Substitutions in a minibinder against yeast MIP6

The binder covered a face of β-strands and their adjoining loops on MIP6, an RNA-binding protein from Saccharomyces cerevisiae. This surface combined exposed aromatic rings with a border of polar and charged side chains, several of them lysines.

Target sequence: GPLGSMKTILVKNLPSDTTQEEVLDYFSTIGPIKSVFISEKQANTPHKAFVTYKNEEESKKAQKCLNKTIFKNHTIWVGPGK

Starting binder, 85 residues: SAESRRIFRRAAAELRRFVRMLVNNGVRTRNIITLARDLLEDWPLSPAQRRRLLRLARRLVRQFRAELRAAGLKVEGAEDDDAED

Structure prediction before any mutation:
């Protein structure tokens, strides 16, 4: 199925100084993480990351629980991608 | 142009690292391609460059899975490859 039924989530609107460790710390509150990929920031676009959990259920929980929460003074978006 | 080619090379390098990570994590091919589109969305690429990079992503998935198999490691996520043949 689409990304949302999978282990990987998309995180948007990250502050430009976000580190991999910061993303790991925040998203690990849901469950064990396989990987974090922070994209190279492009001009005039929000900074984003991809977080892969060990299980699909953690991915679904992260989308439910962490979407639109405050991270480093920014309201972040957590979802299945486009 | 020279700038356009430099941008393409940088995007390809990022894509390569991204696809490798996803293959190592056992992500299905279909989902890797969807995520690759999301990764590349913000890059200043032409439609032709985007098509080229997505073809590259599919080739990289096969390459990286072959590398895992050659190393004696279990490969997960290839189910969609068989279904699409």
């Amino acid at each position: 199925g689409p990304l949302g039924s999978m282990k990987t989530i998309l995180v948007k609107n990250l502050p430009s100084d976000t580190t991999q460790e910061e993303v790991l710390d925040y998203f690990s509150t849901i469950g064990p993480i396989k990987s974090v990929f922070i994209s190279e920031k492009q001009a005039n676009t929000p900074h984003k990351a991809f977080v892969t959990y060990k299980n699909e259920e953690e991915s679904k929980k992260a989308q439910k629980c962490l979407n639109k929460t405050i991270f480093k003074n920014h309201t972040i978006w957590v979802g299945p991608g486009k | 142009s020279a700038e356009s080619r430099r941008i393409f090379r940088r995007a390809a390098a990022e894509l390569r690292r991204f696809v490798r990570m996803l293959v190592n994590n056992g992500v299905r091919t279909r989902n890797i391609i969807t995520l690759a589109r999301d990764l590349l969305e913000d890059w200043p690429l032409s439609p032709a460059q985007r098509r080229r990079l997505l073809r590259l992503a599919r080739r990289l998935v096969r390459q990286f899975r072959a590398e895992l198999r050659a190393a004696g490691l279990k490969v997960e996520g290839a189910e969609d490859d068989d279904a699409e043949d």

All structures and binding outcomes here came from computation, and none was checked by experiment.

In the starting model, the binder's first two helices covered target F37 and F50, with F18 touching both rings. Toward the edges, binder R10 paired with target E40, and binder D42 with target K48. Every substitution below was made in the binder, on the best design so far.

1. The F18Y variant was predicted to bind less strongly than the starting design. Binder F18, in helix 1, had rested against target F37 and F50, whereas the tyrosine variant could not be placed with confidence. The added hydroxyl may have crowded this aromatic cluster or been buried without a partner.

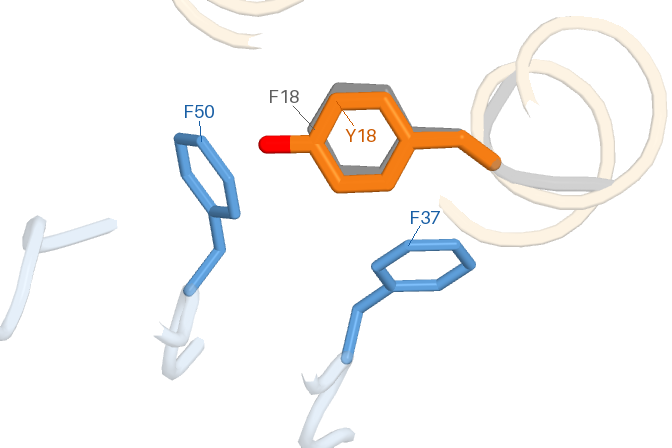
F18Y overlaid on the earlier pose near target F37 and F50, with the old side chain gray, the new one orange and target residues blue. Throughout, dashed lines are the polar contacts of just the one model drawn; a bond that most other predictions lack is treated as absent in the text.

2. With E41D, predicted affinity was essentially preserved. Binder E41, in helix 2, had only brushed target K48 and K82. The shorter aspartate formed a salt bridge with target K82, while binder E14 lost its packing against target E40. The gain and loss may have cancelled, and the substitution was not kept.

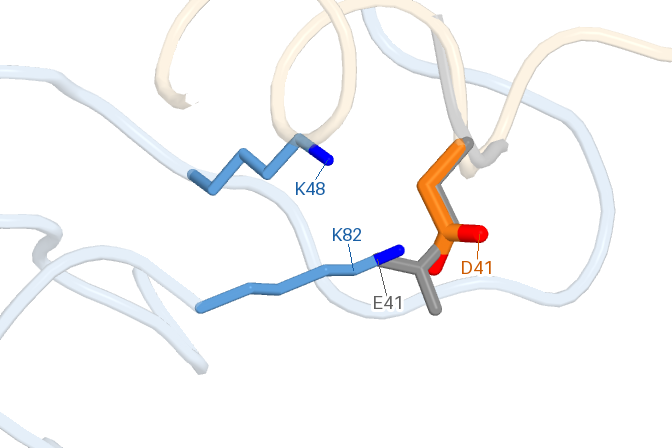
E41D beside target K48 and K82.

3. The R37Y variant was modelled as a stronger binder than the starting design and became the best design so far. Binder R37, in helix 2, had made no consistent contact, and the tyrosine only grazed target K82. So faint a contact explained little, though removing a positive charge near a target lysine may have helped.

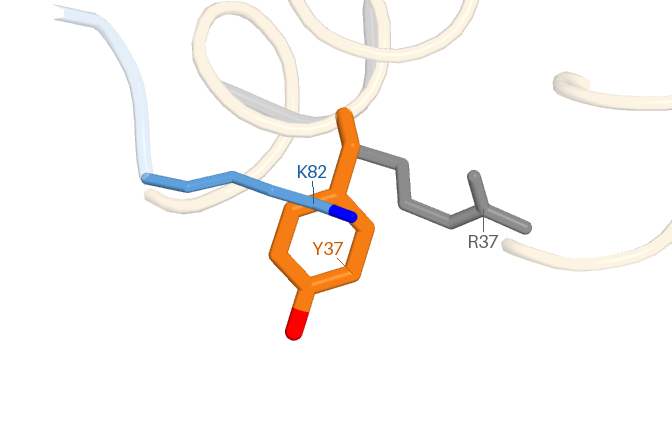
R37Y beside target K82.

4. According to the model, R17L greatly decreased binding. Binder R17, in helix 1, had been in marginal contact with target F37, yet leucine left no reliable binding arrangement. The contacts did not account for so large a loss. Arginine's charge or reach may have mattered in some less direct way.

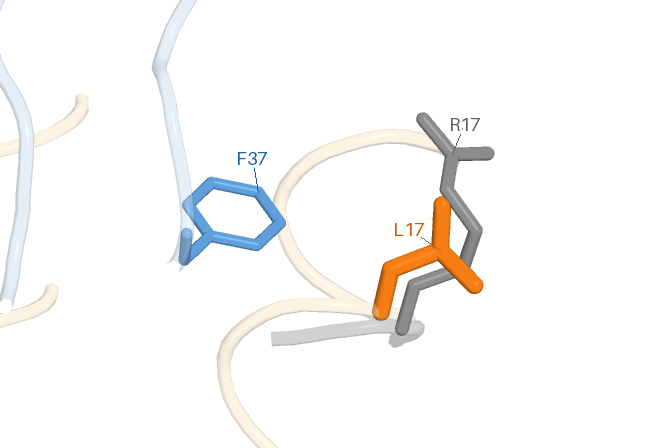
R17L beside target F37.

5. The E14T variant appeared, by prediction, to bind less strongly than the best design so far. Binder E14, in helix 1, had leaned on target F37 and hydrogen-bonded to the backbone of target E40, despite that residue's like charge. With the shorter, branched threonine, the placement became uncertain, for reasons the contacts did not settle.

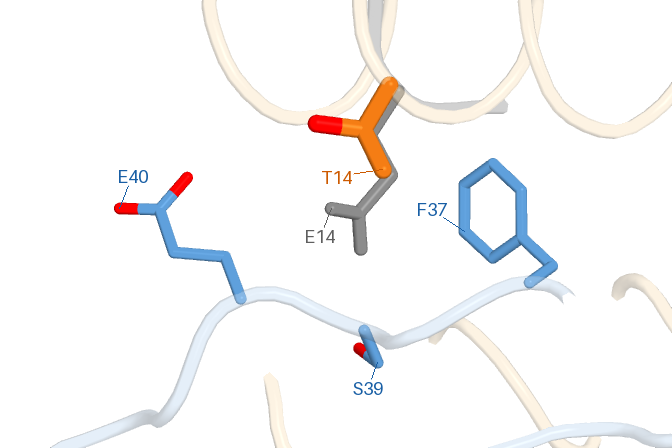
E14T near target F37, S39 and E40.

6. When R10P was made, computed affinity fell steeply. The arginine in helix 1 had formed a salt bridge with target E40, and the proline variant found no dependable fit. Proline removes the charge and also interrupts helical hydrogen bonding, so either effect could have been responsible.

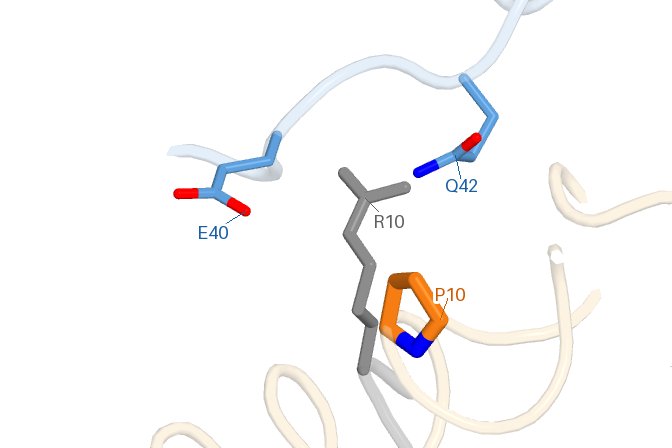
R10P near target E40 and Q42.

7. The L39T variant was predicted to be by far the weaker binder. Binder L39, in helix 2, had nestled against target F37 and F50, and with threonine the complex was no longer modelled convincingly. A smaller, partly polar side chain probably covered those rings poorly.

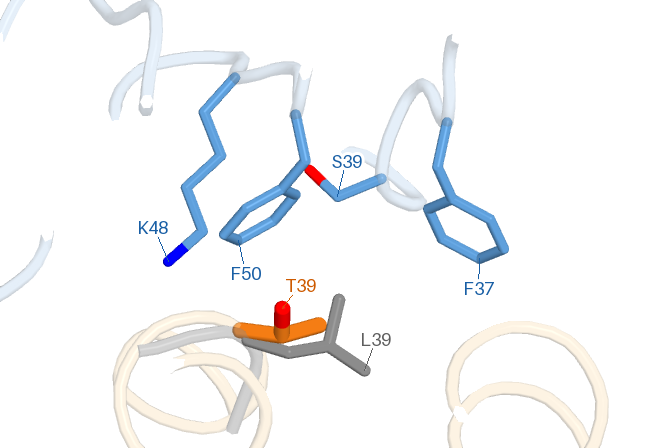
L39T overlaid on the earlier pose, with target F37, S39, K48 and F50.

8. In the model, W43Q left binding about unchanged. Binder W43, in the loop after helix 2, had lain against target E40 and Q42, while glutamine made no lasting contact. The binder also adopted a different pose, so the tie did not show that tryptophan was dispensable in the original one. W43 was retained.

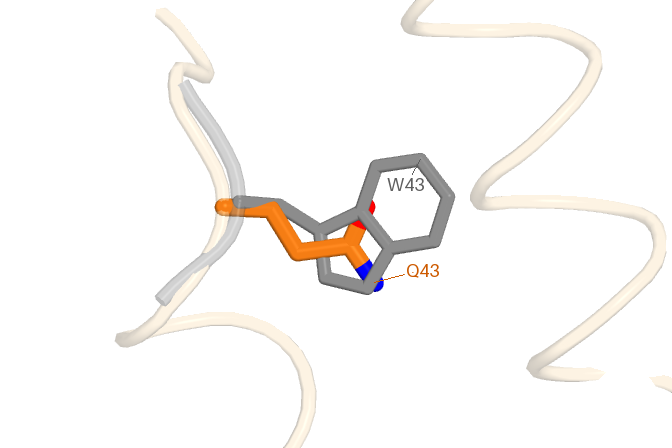
W43Q with the old binder overlaid on the new pose, where no target residue was close enough to draw.

9. The L39F variant was expected to bind much less strongly than the best design so far. The leucine's contacts with target F37 and F50 gave way to an unresolved placement. Phenylalanine is hydrophobic too, but larger and flatter. Together with the threonine result, this suggested that the site depended on leucine's size and shape.

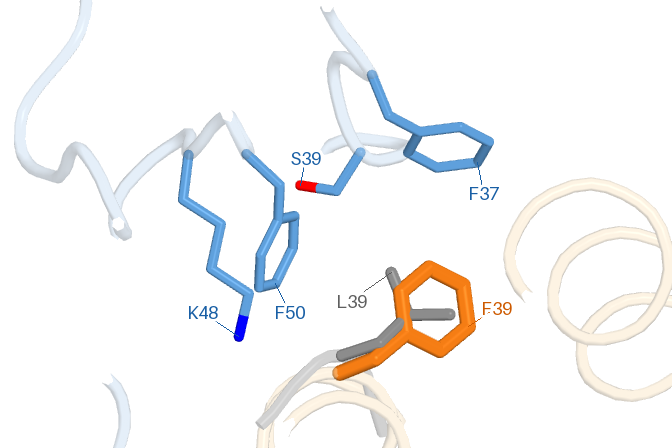
L39F overlaid on the earlier pose, with target F37, S39, K48 and F50.

10. With E14S, modelled affinity held roughly steady. Serine barely reached target F37 and lacked the glutamate's hydrogen bond to the backbone of target E40, so that bond was apparently not essential. Relief of the repulsion between the two glutamates might have compensated, although threonine had removed the same charge and fared worse. The substitution was not adopted.

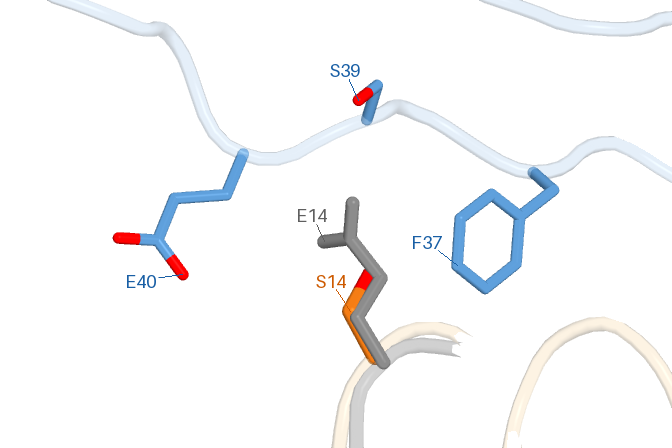
E14S near target F37, S39 and E40.

11. The E41P variant came out of the calculation as a much weaker binder. The glutamate had only skimmed target K48, yet proline left the binder without a credible position. Since aspartate had been tolerated, distortion of helix 2 just before binder D42 was a plausible cause, though the lost negative charge could also have contributed.

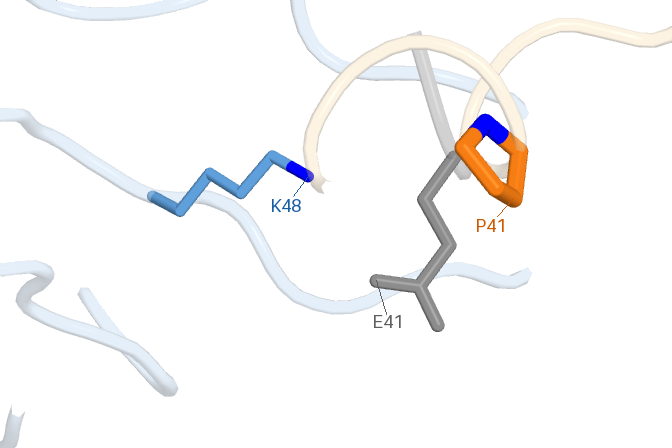
E41P overlaid on the earlier pose, beside target K48.

12. According to the prediction, D42W sharply reduced binding. In the loop after helix 2, binder D42 had touched target Q42 and T45 and formed a salt bridge with target K48. No trustworthy arrangement emerged with tryptophan, which could not pair with the lysine's charge and was probably too bulky for this polar niche.

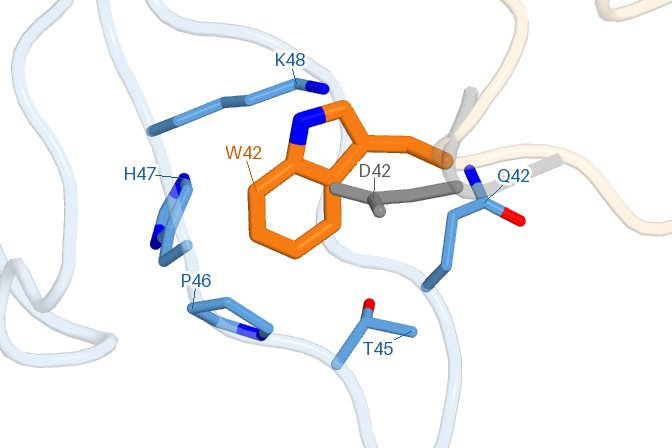
D42W overlaid on the earlier pose, with target Q42, T45, P46, H47 and K48.

13. The E14N variant was computed to bind less strongly than the best design so far. Glutamate's contacts with target F37 and the target E40 backbone were replaced by a doubtful placement. Asparagine is both polar and larger than serine, so neither polarity nor loss of length alone explained the pattern here.

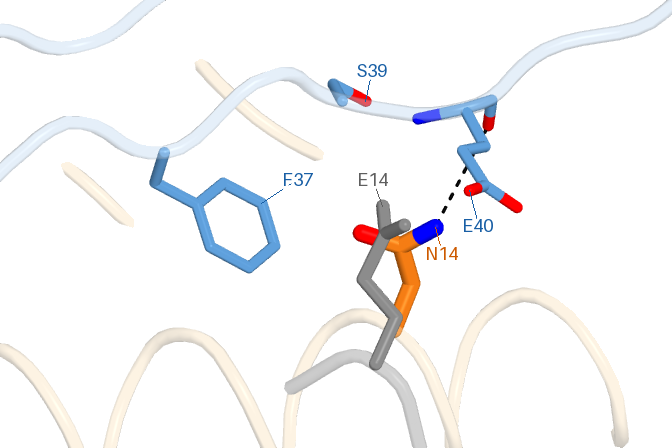
E14N near target F37, S39 and E40.

14. When V27I was made, predicted affinity climbed, and the substitution was carried forward with R37Y. Binder V27, in the loop between helices 1 and 2, had just reached target T8. Isoleucine settled against target K7, and binder N25 gained contact with target T52. The extra carbon may have filled a small gap at this edge.

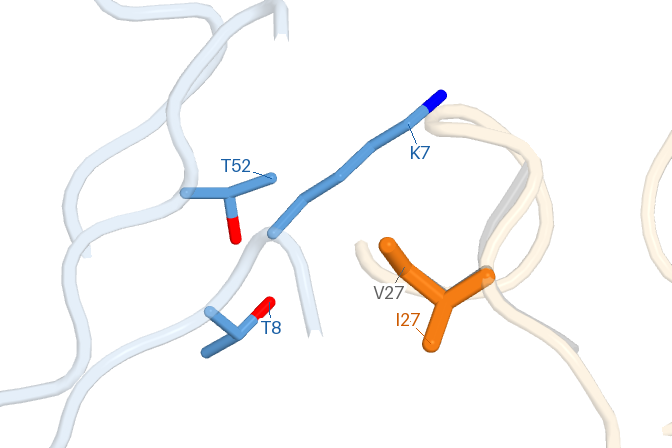
V27I near target K7, T8 and T52.

15. The E14A variant, built on the design carrying R37Y and V27I, was modelled as far weaker. Alanine could offer neither glutamate's reach across target F37 nor its hydrogen bond to the target E40 backbone, and no firm pose was found. Serine's hydroxyl might explain its better showing, but no contact supported this, and serine had been tried before V27I.

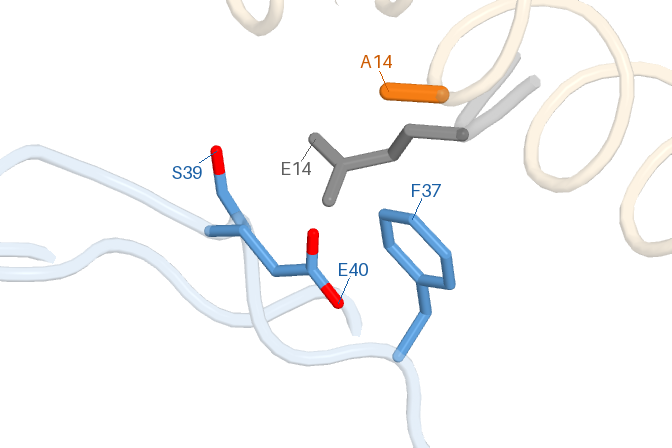
E14A near target F37, S39 and E40.

16. In the structural model, F18I decreased binding severely. With isoleucine replacing the ring that had met target F37 and F50, the binder could not be positioned reliably. Tyrosine had kept the ring and isoleucine the hydrophobicity, yet both lost ground, suggesting a need for a flat, wholly nonpolar side chain.

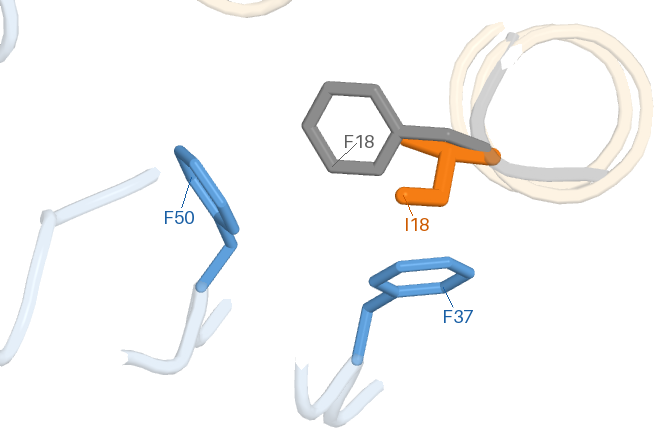
F18I overlaid on the earlier pose, with target F37 and F50.

17. The N25D variant was predicted to bind much more strongly and became the best design so far. At the end of helix 1, aspartate kept asparagine's backbone hydrogen bond and packing with target K34 and its hydrogen bond to target S35, while losing contact with target T52. No new contact explained the gain. A negative charge beside target K34 was a likely contributor, although no salt bridge appeared.

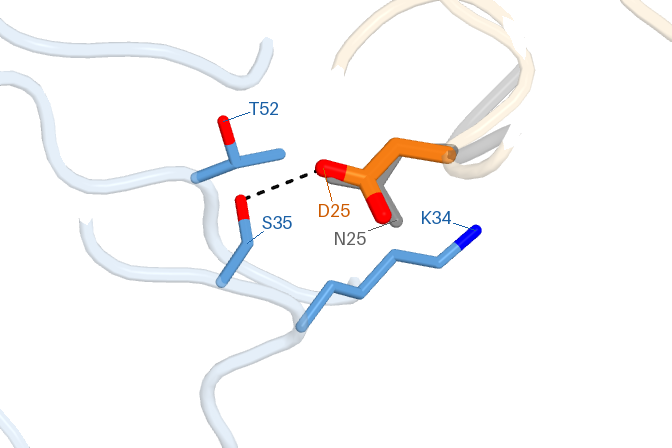
N25D near target K34, S35 and T52.

18. When W43Q was made again, now with V27I and N25D present, expected affinity dropped steeply. The tryptophan's contacts with target E40 and Q42 were lost, and this time no convincing alternative pose emerged. Its broad ring probably helped seat this end of the binder, and the earlier tie may have depended on the changed pose.

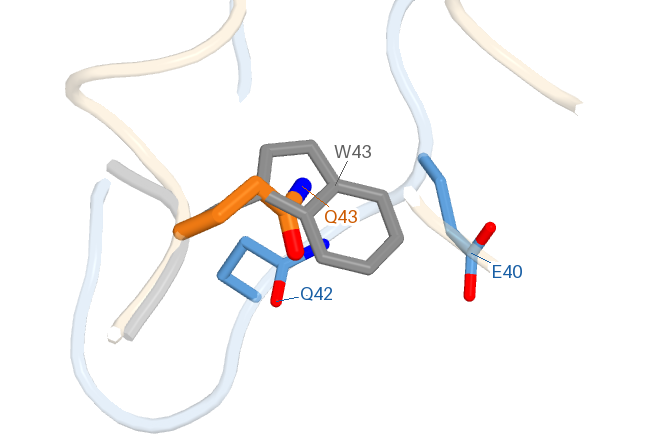
W43Q overlaid on the earlier pose, with target E40 and Q42.

19. The I27L variant was, by prediction, neither stronger nor weaker than the best design so far. In this background, isoleucine and leucine both made only light contact with target K7, T8 and T52. The two are the same size, so branching seemed to matter little at this loose edge. I27 was retained.

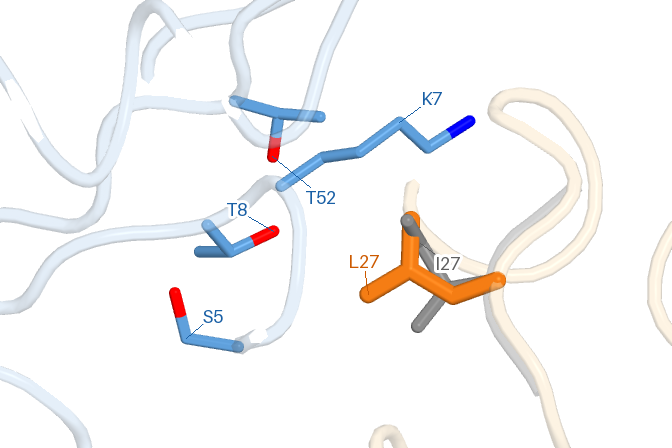
I27L near target S5, K7, T8 and T52.

The best design overall carried V27I, N25D and R37Y. It was predicted to bind far better than the starting design, with a confidently modelled interface.

Final binder: SAESRRIFRRAAAELRRFVRMLVNDGIRTRNIITLAYDLLEDWPLSPAQRRRLLRLARRLVRQFRAELRAAGLKVEGAEDDDAED

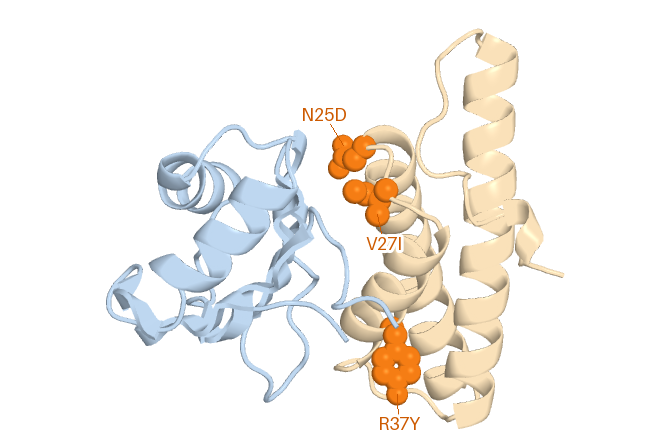
The final complex, with the target pale blue, the binder pale orange and the side chains that differ from the start as orange spheres.

The predictions favored a closely fitted hydrophobic center over target F37 and F50, with phenylalanine at binder position 18 and leucine at 39. Binder M21, L35 and D38 also covered this face but were never varied. Around the center, the models favored acids near target lysines (binder D25 by target K34, and binder D42 by target K48) and binder R10 opposite target E40. They also preferred isoleucine or leucine at binder position 27, tyrosine over arginine at 37, and tryptophan at 43 against target E40 and Q42. Binder position 14 accepted glutamate or serine, and 41 accepted either acid.

The changes to avoid, on these predictions, were altered size or polarity at binder positions 18 and 39, proline in the contacting helices, a bulky ring at 42, leucine in place of R17, and threonine, asparagine or alanine at 14.